Minibinder design against a DUF4352 domain-containing protein

The target was a DUF4352 domain-containing protein from the Mycobacterium simiae complex, possibly represented by a single domain.

Target sequence: MVVLGFIGIAVLVDIGEHHSDATFTPRPNPTSDAGSTNQAVSDGTLTFTVTGVEEENSLGVSKPRGRFVIVDVTVKNTSKQEHTFQVNDQMLIGSNGAKYRADWLAATSINNENTLLLTLGPGFSAKYRLPFDLPSDIGPAKIELHDSALSGGATVKLS

Starting minibinder sequence: SLKEIKRLFVEFQRALKKLMIKLADKGELDKVDFVPPKLNEGEETVELEIGVEGEEAFYVMNAEETKEAIEEIRELVAQ

Predicted structure:
């Protein structure tokens, strides 16, 4: 048992999880564009358009600790080279200011091809649904979208 | 190559998902805390952090190590 022998042990043990303490109530922002944020934003190589925000209580085998907030994004490669969008580079900013990563099990359940990578040729676009597990009293404030792990990101208001 | 590590990443994340489904079917999914697997394109590695019962391990795997990890996961799923 070389690389993943520890995973075999993990199946037999109970683990504790530490997440952000969600003791405050999110404040809705009625002056934000909550219906559609259909403005293209760019992080250099990729151009993103947020097309919707939905909520769900479960997605496949993934059960949230709070609820799933799903951000629908159209991703377009506006460069001249093939580029890969990674689900795990994307961050939701909650009404509490905390950053949340997408739930990767949920993402693989609600997107085509069962993958965390979306590879696009030049000029091609595709839709991706980004699910985030948010405490029930934390609202989605912004999403920070990245064309790479080290990019500066493009931010879109969600509320 | 970057193309090869990308292919292995997808294969790895799919294998890991099958393991997580098996754990869920056994009522054991709560026992494991996986940080999402991540591709490091610059280093051509697959990264995985796993927490179990207060023990934490961080794996950084090149292509060959990722192939080995995929096979180990498939064996665990087959049990």
């Amino acid at each position: 048992m070389v690389v993943l022998g520890f995973i075999g042990i993990a199946v037999l043990v109970d683990i504790g999880e530490h997440h952000s303490d969600a003791t405050f109530t999110p404040r809705p922002n009625p002056t934000s564009d909550a219906g559609s944020t259909n403005q293209a934003v760019s992080d250099g190589t990729l151009t993103f358009t947020v097309t919707g925000v939905e909520e769900e209580n479960s997605l496949g085998v993934s059960k949230p600790r709070g609820r799933f907030v799903i951000v629908d994004v159209t991703v377009k490669n506006t460069s001249k080279q093939e580029h890969t969008f990674q689900v795990n580079d994307q961050m939701l900013i909650g009404s509490n200011g905390a950053k949340y990563r997408a739930d990767w099990l949920a993402a693989t359940s609600i997107n085509n091809e069962n993958t965390l990578l979306l590879t696009l040729g030049p000029g091609f676009s595709a839709k991706y649904r980004l699910p985030f597990d948010l405490p029930s009293d934390i609202g989605p404030a912004k999403i920070e979208l990245h064309d790479s792990a080290l990019s500066g990101g493009a931010t879109v208001k969600l509320s | 190559s970057l193309k090869e590590i990308k292919r292995l990443f997808v294969e790895f994340q799919r294998a890991l998902k099958k393991l997580m489904i098996k754990l869920a079917d056994k009522g054991e999914l709560d026992k494991v805390d996986f940080v999402p697997p991540k591709l490091n394109e610059g280093e051509e590695t697959v990264e995985l952090e796993i927490g179990v019962e207060g023990e934490e391990a961080f794996y950084v795997m090149n292509a060959e190590e990722t192939k080995e990890a995929i096979e180990e996961i498939r064996e665990l799923v087959a049990q």

All structures and binding effects were computed, and none was measured.

Step 1. In the mutant carrying Q13→A and E72→A, predicted target binding was greatly diminished. Binder Q13, in helix 1, had hydrogen-bonded to the backbone of target N114 and L116 and rested against T115 and L116. Binder E72, in helix 2, had only grazed the target's N-terminal helix. The mutant could not be placed reliably. Losing the glutamine's hydrogen bonds was the likelier cause, although the replacements were not separated. The starting design remained the current lead.

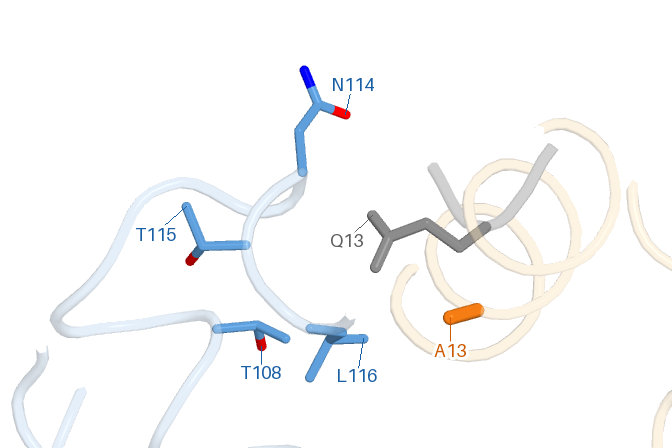
Q13→A near target N114, T115 and L116, with the old side chain in gray, the new one in orange and target residues in blue. Here and below, any dashes link polar atoms that lie close in one sampled model; the description keeps to bonds found in a majority of the models.

Step 2. When L19→M and E68→Q were tried, binding held steady, per model. In binder helix 1, L19 had brushed target I7, whereas the flexible methionine lay against target F6 in a shifted pose. Binder position 68, in helix 2, had no persistent contact in either form. The added hydrophobic packing brought no evident advantage, and neither replacement was kept.

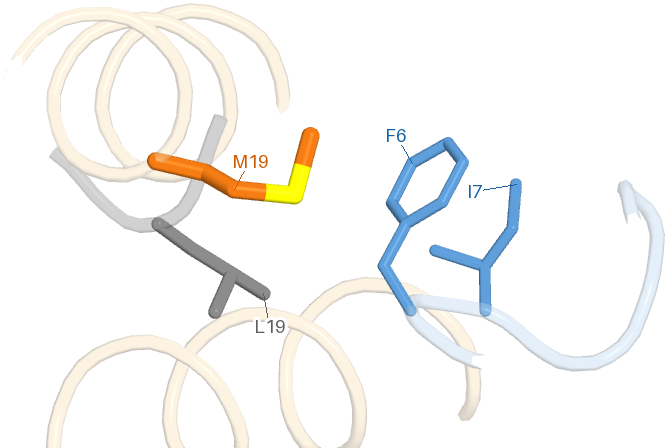
L19→M beside target F6 and I7.

Step 3. For R14→H with V32→F, the predicted outcome was a loss of affinity. Binder R14, in helix 1, had hydrogen-bonded to the backbone of target E113, while binder V32, in a loop, had no regular partner. No dependable pose emerged. The shorter, mostly neutral histidine may have failed to reach the target loop, but the bulky phenylalanine could also have contributed. The current lead was unchanged.

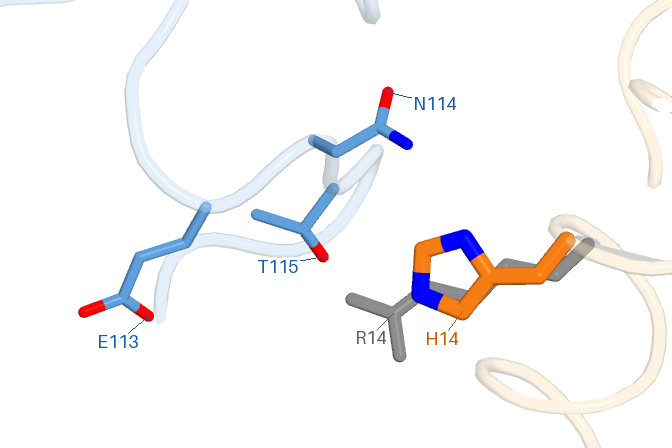
R14→H beside target E113, N114 and T115.

Step 4. With V52→I and E55→K, the design was expected to be a poorer binder than the current lead. Binder V52, in strand 2, had sat against target A10, and binder E55, in strand 3, had made no lasting contact. The pose was again uncertain, so neither crowding by isoleucine nor an effect of the charge reversal could be established. Both replacements were discarded.

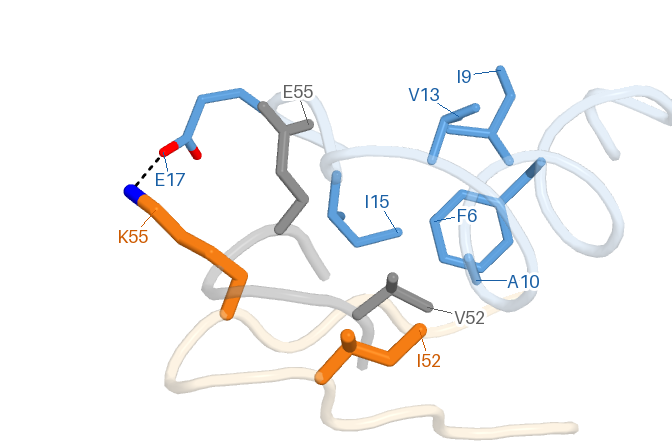
V52→I and E55→K with nearby target residues, including F6, A10 and I15.

Step 5. The variant with P36→Y and Y59→E was predicted to bind much more tightly than the current lead. In binder strand 1, P36 had packed against target N88 and W104. Tyrosine kept both contacts, reached target R101, and hydrogen-bonded to N88 and the backbone of A102. As the pose shifted, binder V35 gained a backbone hydrogen bond to target W104, and binder K38 formed a salt bridge with target D89. In binder strand 3, position 59 exchanged a marginal contact with target F6 for an unfavorable proximity to target D14. The contacts therefore pointed to Y36, which offered both a broad ring and a polar tip, although it was not tested alone. This design became the current lead.

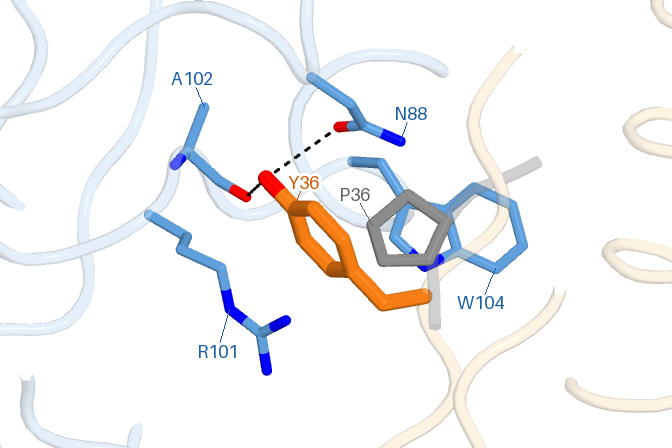
P36→Y among target N88, R101, A102 and W104.

Step 6. In the K38→M, E56→L mutant, modelled binding was diminished. Binder K38 had leaned on target N88 and paired with D89, but the uncharged methionine only skimmed target Q86 and N88. Binder Y36 also lost both hydrogen bonds. Position 56, in binder strand 3, merely traded a faint contact with target I15 for one with H18. Disruption of the polar network along strand 1 plausibly explained the decline, and the pair was dropped.

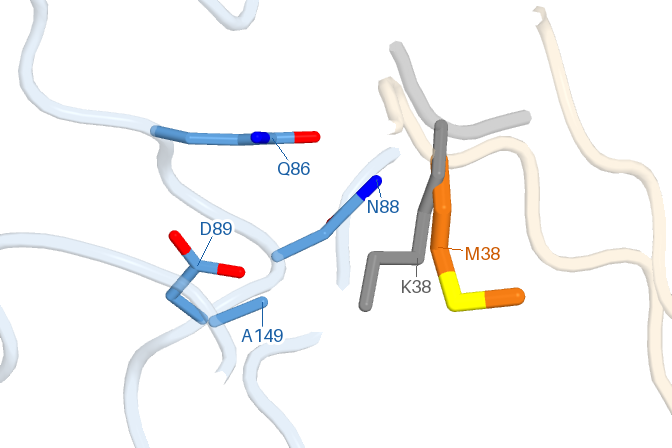
K38→M near target Q86, N88 and D89.

Step 7. With M20→F and I50→V, binding dropped, per model. Binder position 20, in helix 1, contacted target L105 as either residue. In binder strand 2, I50 had packed against target I7, while the smaller valine scarcely reached F6. Binder Y36 again lost its hydrogen bonds. Thinner packing or a poor fit of the rigid ring could have been responsible, and neither replacement was retained.

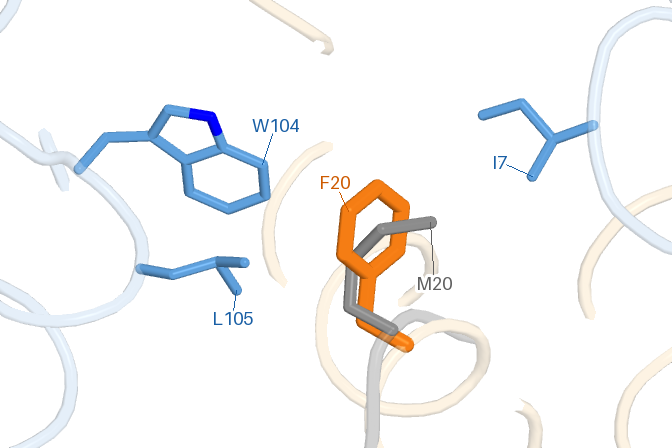
M20→F near target I7, W104 and L105.

Step 8. For E49→Q with I50→M, both in binder strand 2, a loss of affinity was predicted. E49 had formed a salt bridge with target R101, whereas the neutral glutamine lay against target F24 in a shifted pose. Methionine kept the contact with target I7 and added F6, while binder K17 lost its hydrogen bond to the backbone of target T108. Since hydrophobic packing at position 50 survived, the missing charge pair seemed the likelier cause. The current lead stood.

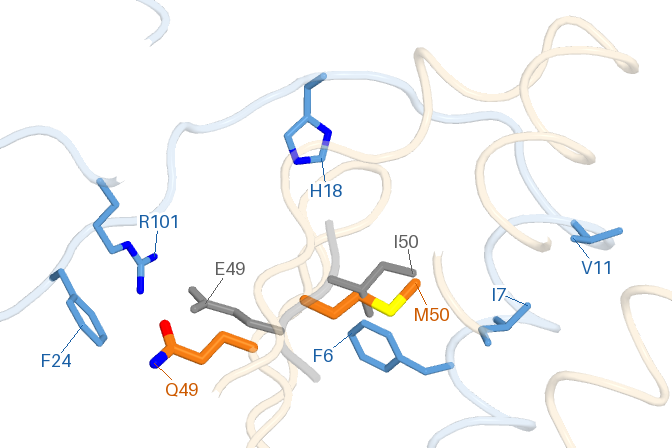
E49→Q and I50→M with target F6, I7, F24 and R101.

Step 9. With Y36→H and P37→F in binder strand 1, the design was expected to be on par with the current lead. Histidine retained only the contact with target R101. Phenylalanine preserved the proline's backbone hydrogen bond to target N88 and its packing against W104, and also reached L116. The pose shifted, costing helix 1 some contacts. The new ring may have offset the losses, suggesting that tyrosine at 36 was not the only workable arrangement. The pair was not adopted.

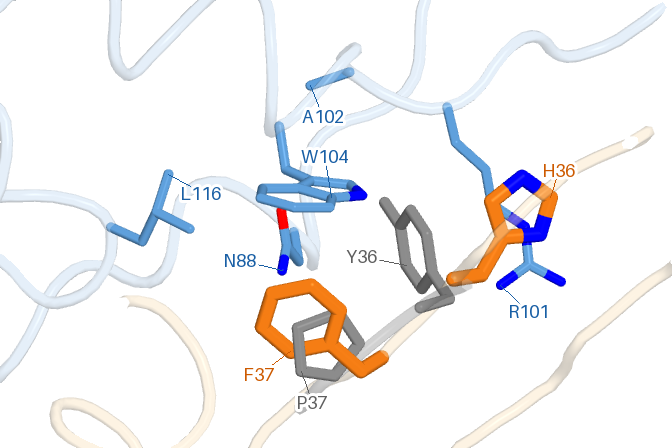
Y36→H and P37→F among target N88, R101, W104 and L116.

Step 10. The variant with E28→K and L48→N was predicted to bind much more loosely than the current lead. Neither binder position, in a loop and strand 2 respectively, touched the target consistently before or after, yet the binder took a different pose. Direct contacts did not explain the result. Asparagine, being polar and poorly suited to strands, may have disturbed the binder's own fold. Both replacements were rejected.

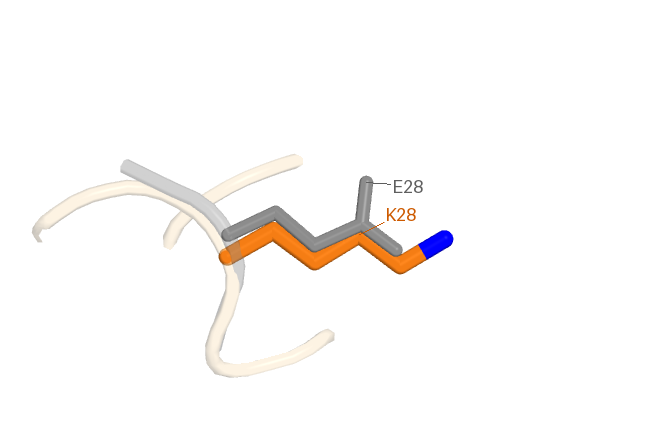
E28→K, with the old binder laid onto the new pose and no target residue close enough to draw.

Step 11. In the E28→N, L39→I mutant, computed binding was diminished. Binder N28, unlike the glutamate, contacted target L12 and hydrogen-bonded to its backbone. In binder strand 1, isoleucine kept the leucine's backbone hydrogen bond to target Q86 and its contact with L117. However, the pose shifted, and binder K6, R14 and K17 lost interactions with target L117, E113 and T108, respectively. These losses along helix 1 apparently outweighed the gains, and the current lead was kept.

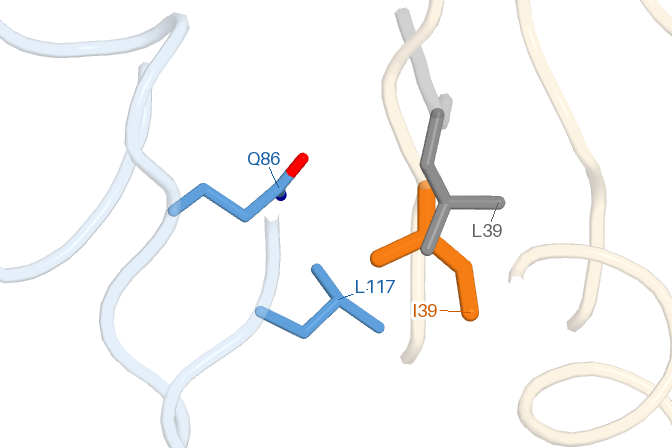
L39→I beside target Q86 and L117.

Step 12. When L48→V and L76→G were tried, binding held steady, per model. Binder position 48 stayed clear of the target and remained hydrophobic, which may explain why valine was tolerated. In binder helix 2, L76 had packed against target I7, while glycine only approached F6 in a shifted pose. That leucine contact thus appeared dispensable. Neither replacement was carried forward.

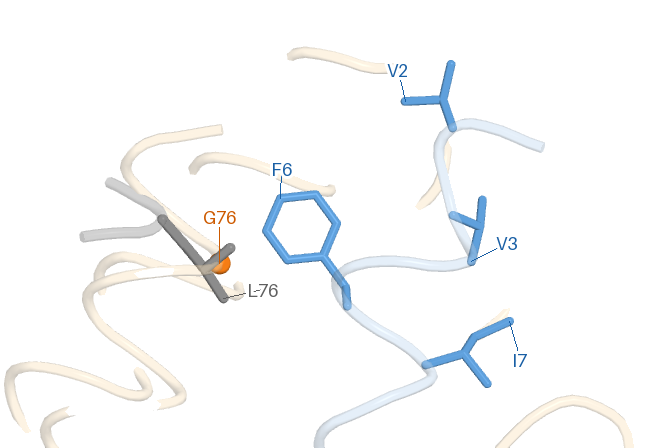
L76→G near target V2, V3, F6 and I7.

Step 13. For A57→S with F58→Y, both in binder strand 3, the predicted outcome was a gain of affinity. Position 57 stayed at the margin, near target I15. F58 had only grazed target D14, but in a shifted pose the tyrosine packed against target H19 and F24. A ring with a polar edge plausibly suited this histidine and phenylalanine pair, although the serine's share was not isolated. This design became the current lead.

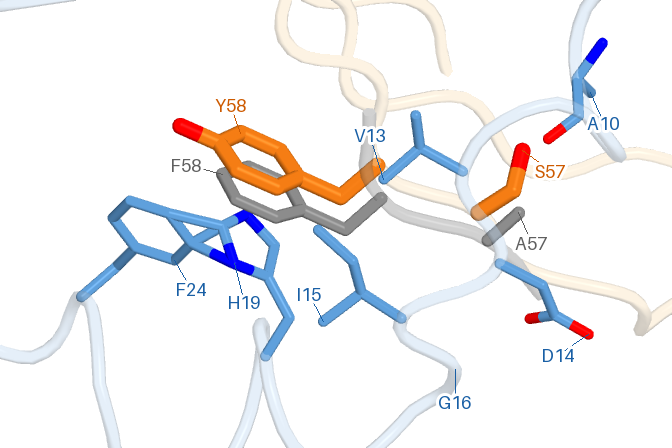
A57→S and F58→Y with target residues including D14, I15, H19 and F24.

Step 14. With E28→Q and E56→D, the design was expected to be a poorer binder than the current lead. Binder E28 had lightly touched target V2 and V3, whereas glutamine settled against target L12. Binder position 56 had no stable contact in either form. The pose shifted and binder helix 1 gained hydrophobic contacts, so the contacts did not account for the decline. The pair was discarded.

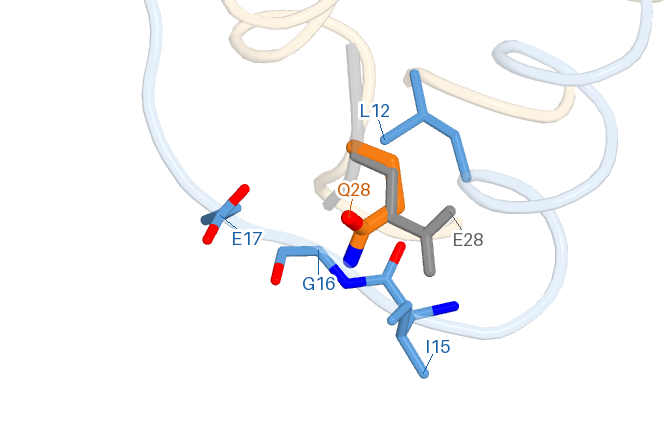
E28→Q near target L12 and I15, with the old binder laid onto the new pose.

Step 15. The variant with R14→K and L39→S was predicted to bind more loosely than the current lead. Binder R14 had by now formed a salt bridge with target E113, but lysine only brushed N114. Binder S39 kept the backbone hydrogen bond to target Q86 and the contact with L117, though with less hydrophobic surface. Together with step 3, this suggested that arginine's reach mattered, and that positive charge alone was insufficient. The current lead was retained.

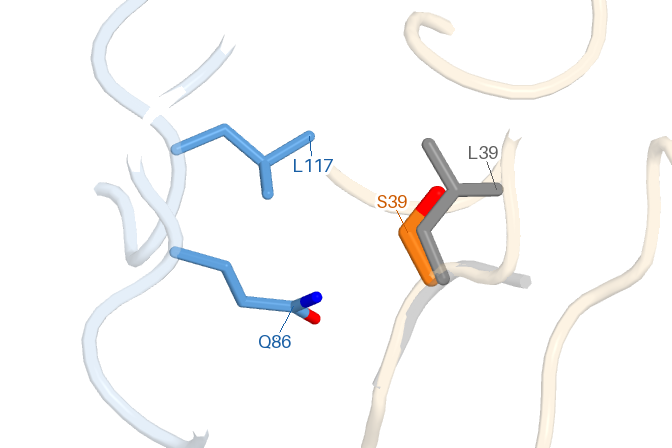
L39→S beside target Q86 and L117.

Step 16. In the Q13→M, Y58→I mutant, predicted binding was greatly diminished. Binder M13 still packed against target W104 and L116 but lacked the glutamine's hydrogen bonds to W104 and the L116 backbone. Binder I58 no longer engaged target H19 or F24, and the pose shifted. Either loss could have contributed, and the first echoed step 1. Neither replacement was kept.

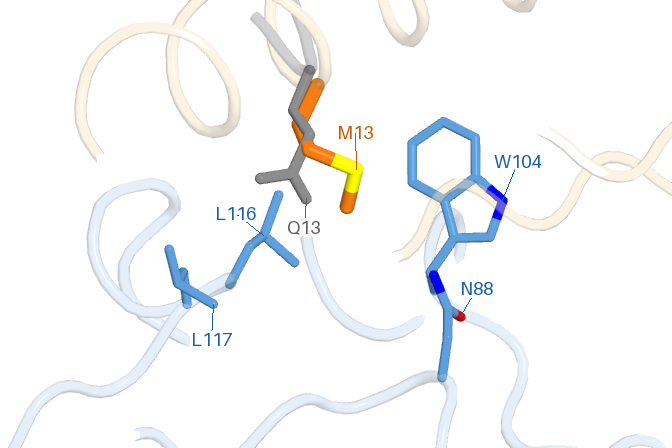
Q13→M among target N88, W104, L116 and L117.

The best design came from step 13 and carried P36→Y, A57→S, F58→Y and Y59→E. It was predicted to bind far better than the starting design, with a confidently modelled interface.

Final sequence: SLKEIKRLFVEFQRALKKLMIKLADKGELDKVDFVYPKLNEGEETVELEIGVEGEESYEVMNAEETKEAIEEIRELVAQ

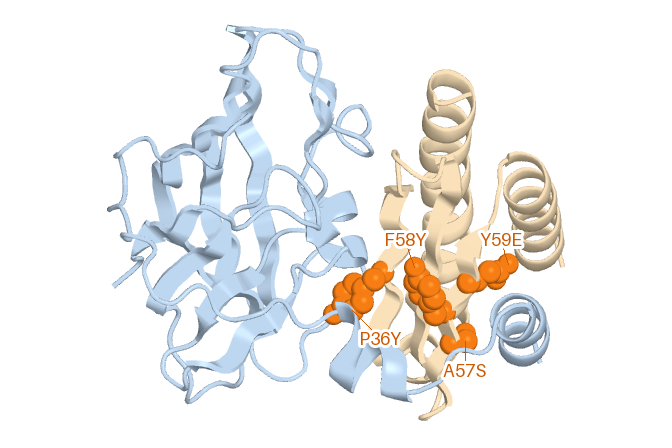
The final complex, with the target in pale blue, the binder in pale orange and side chains differing from the start as orange spheres.

The predictions favored a binder that engaged the region around target W104 with both a helix and a strand, although paired replacements left each individual preference an inference. In binder helix 1, they favored glutamine at 13 to hydrogen-bond with target W104 and the L116 backbone, and arginine at 14 to reach target E113. Hydrophobic binder residues F9, L16 and M20 covered target L117, W104, L105 and F6.

Along binder strand 1, positions 37 and 39 made backbone hydrogen bonds to target N88 and Q86. The predictions favored tyrosine at 36 against target N88 and R101, with the H36 and F37 pair a comparable alternative, and lysine at 38 opposite target D89. In the other binder strands, they favored glutamate at 49 opposite target R101 and tyrosine at 58 against target H19 and F24.

They disfavored variants that removed these salt bridges, made binder position 13 nonpolar, made position 48 polar or replaced E28. Extra contacts with the target's N-terminal hydrophobic stretch did not by themselves improve predicted binding.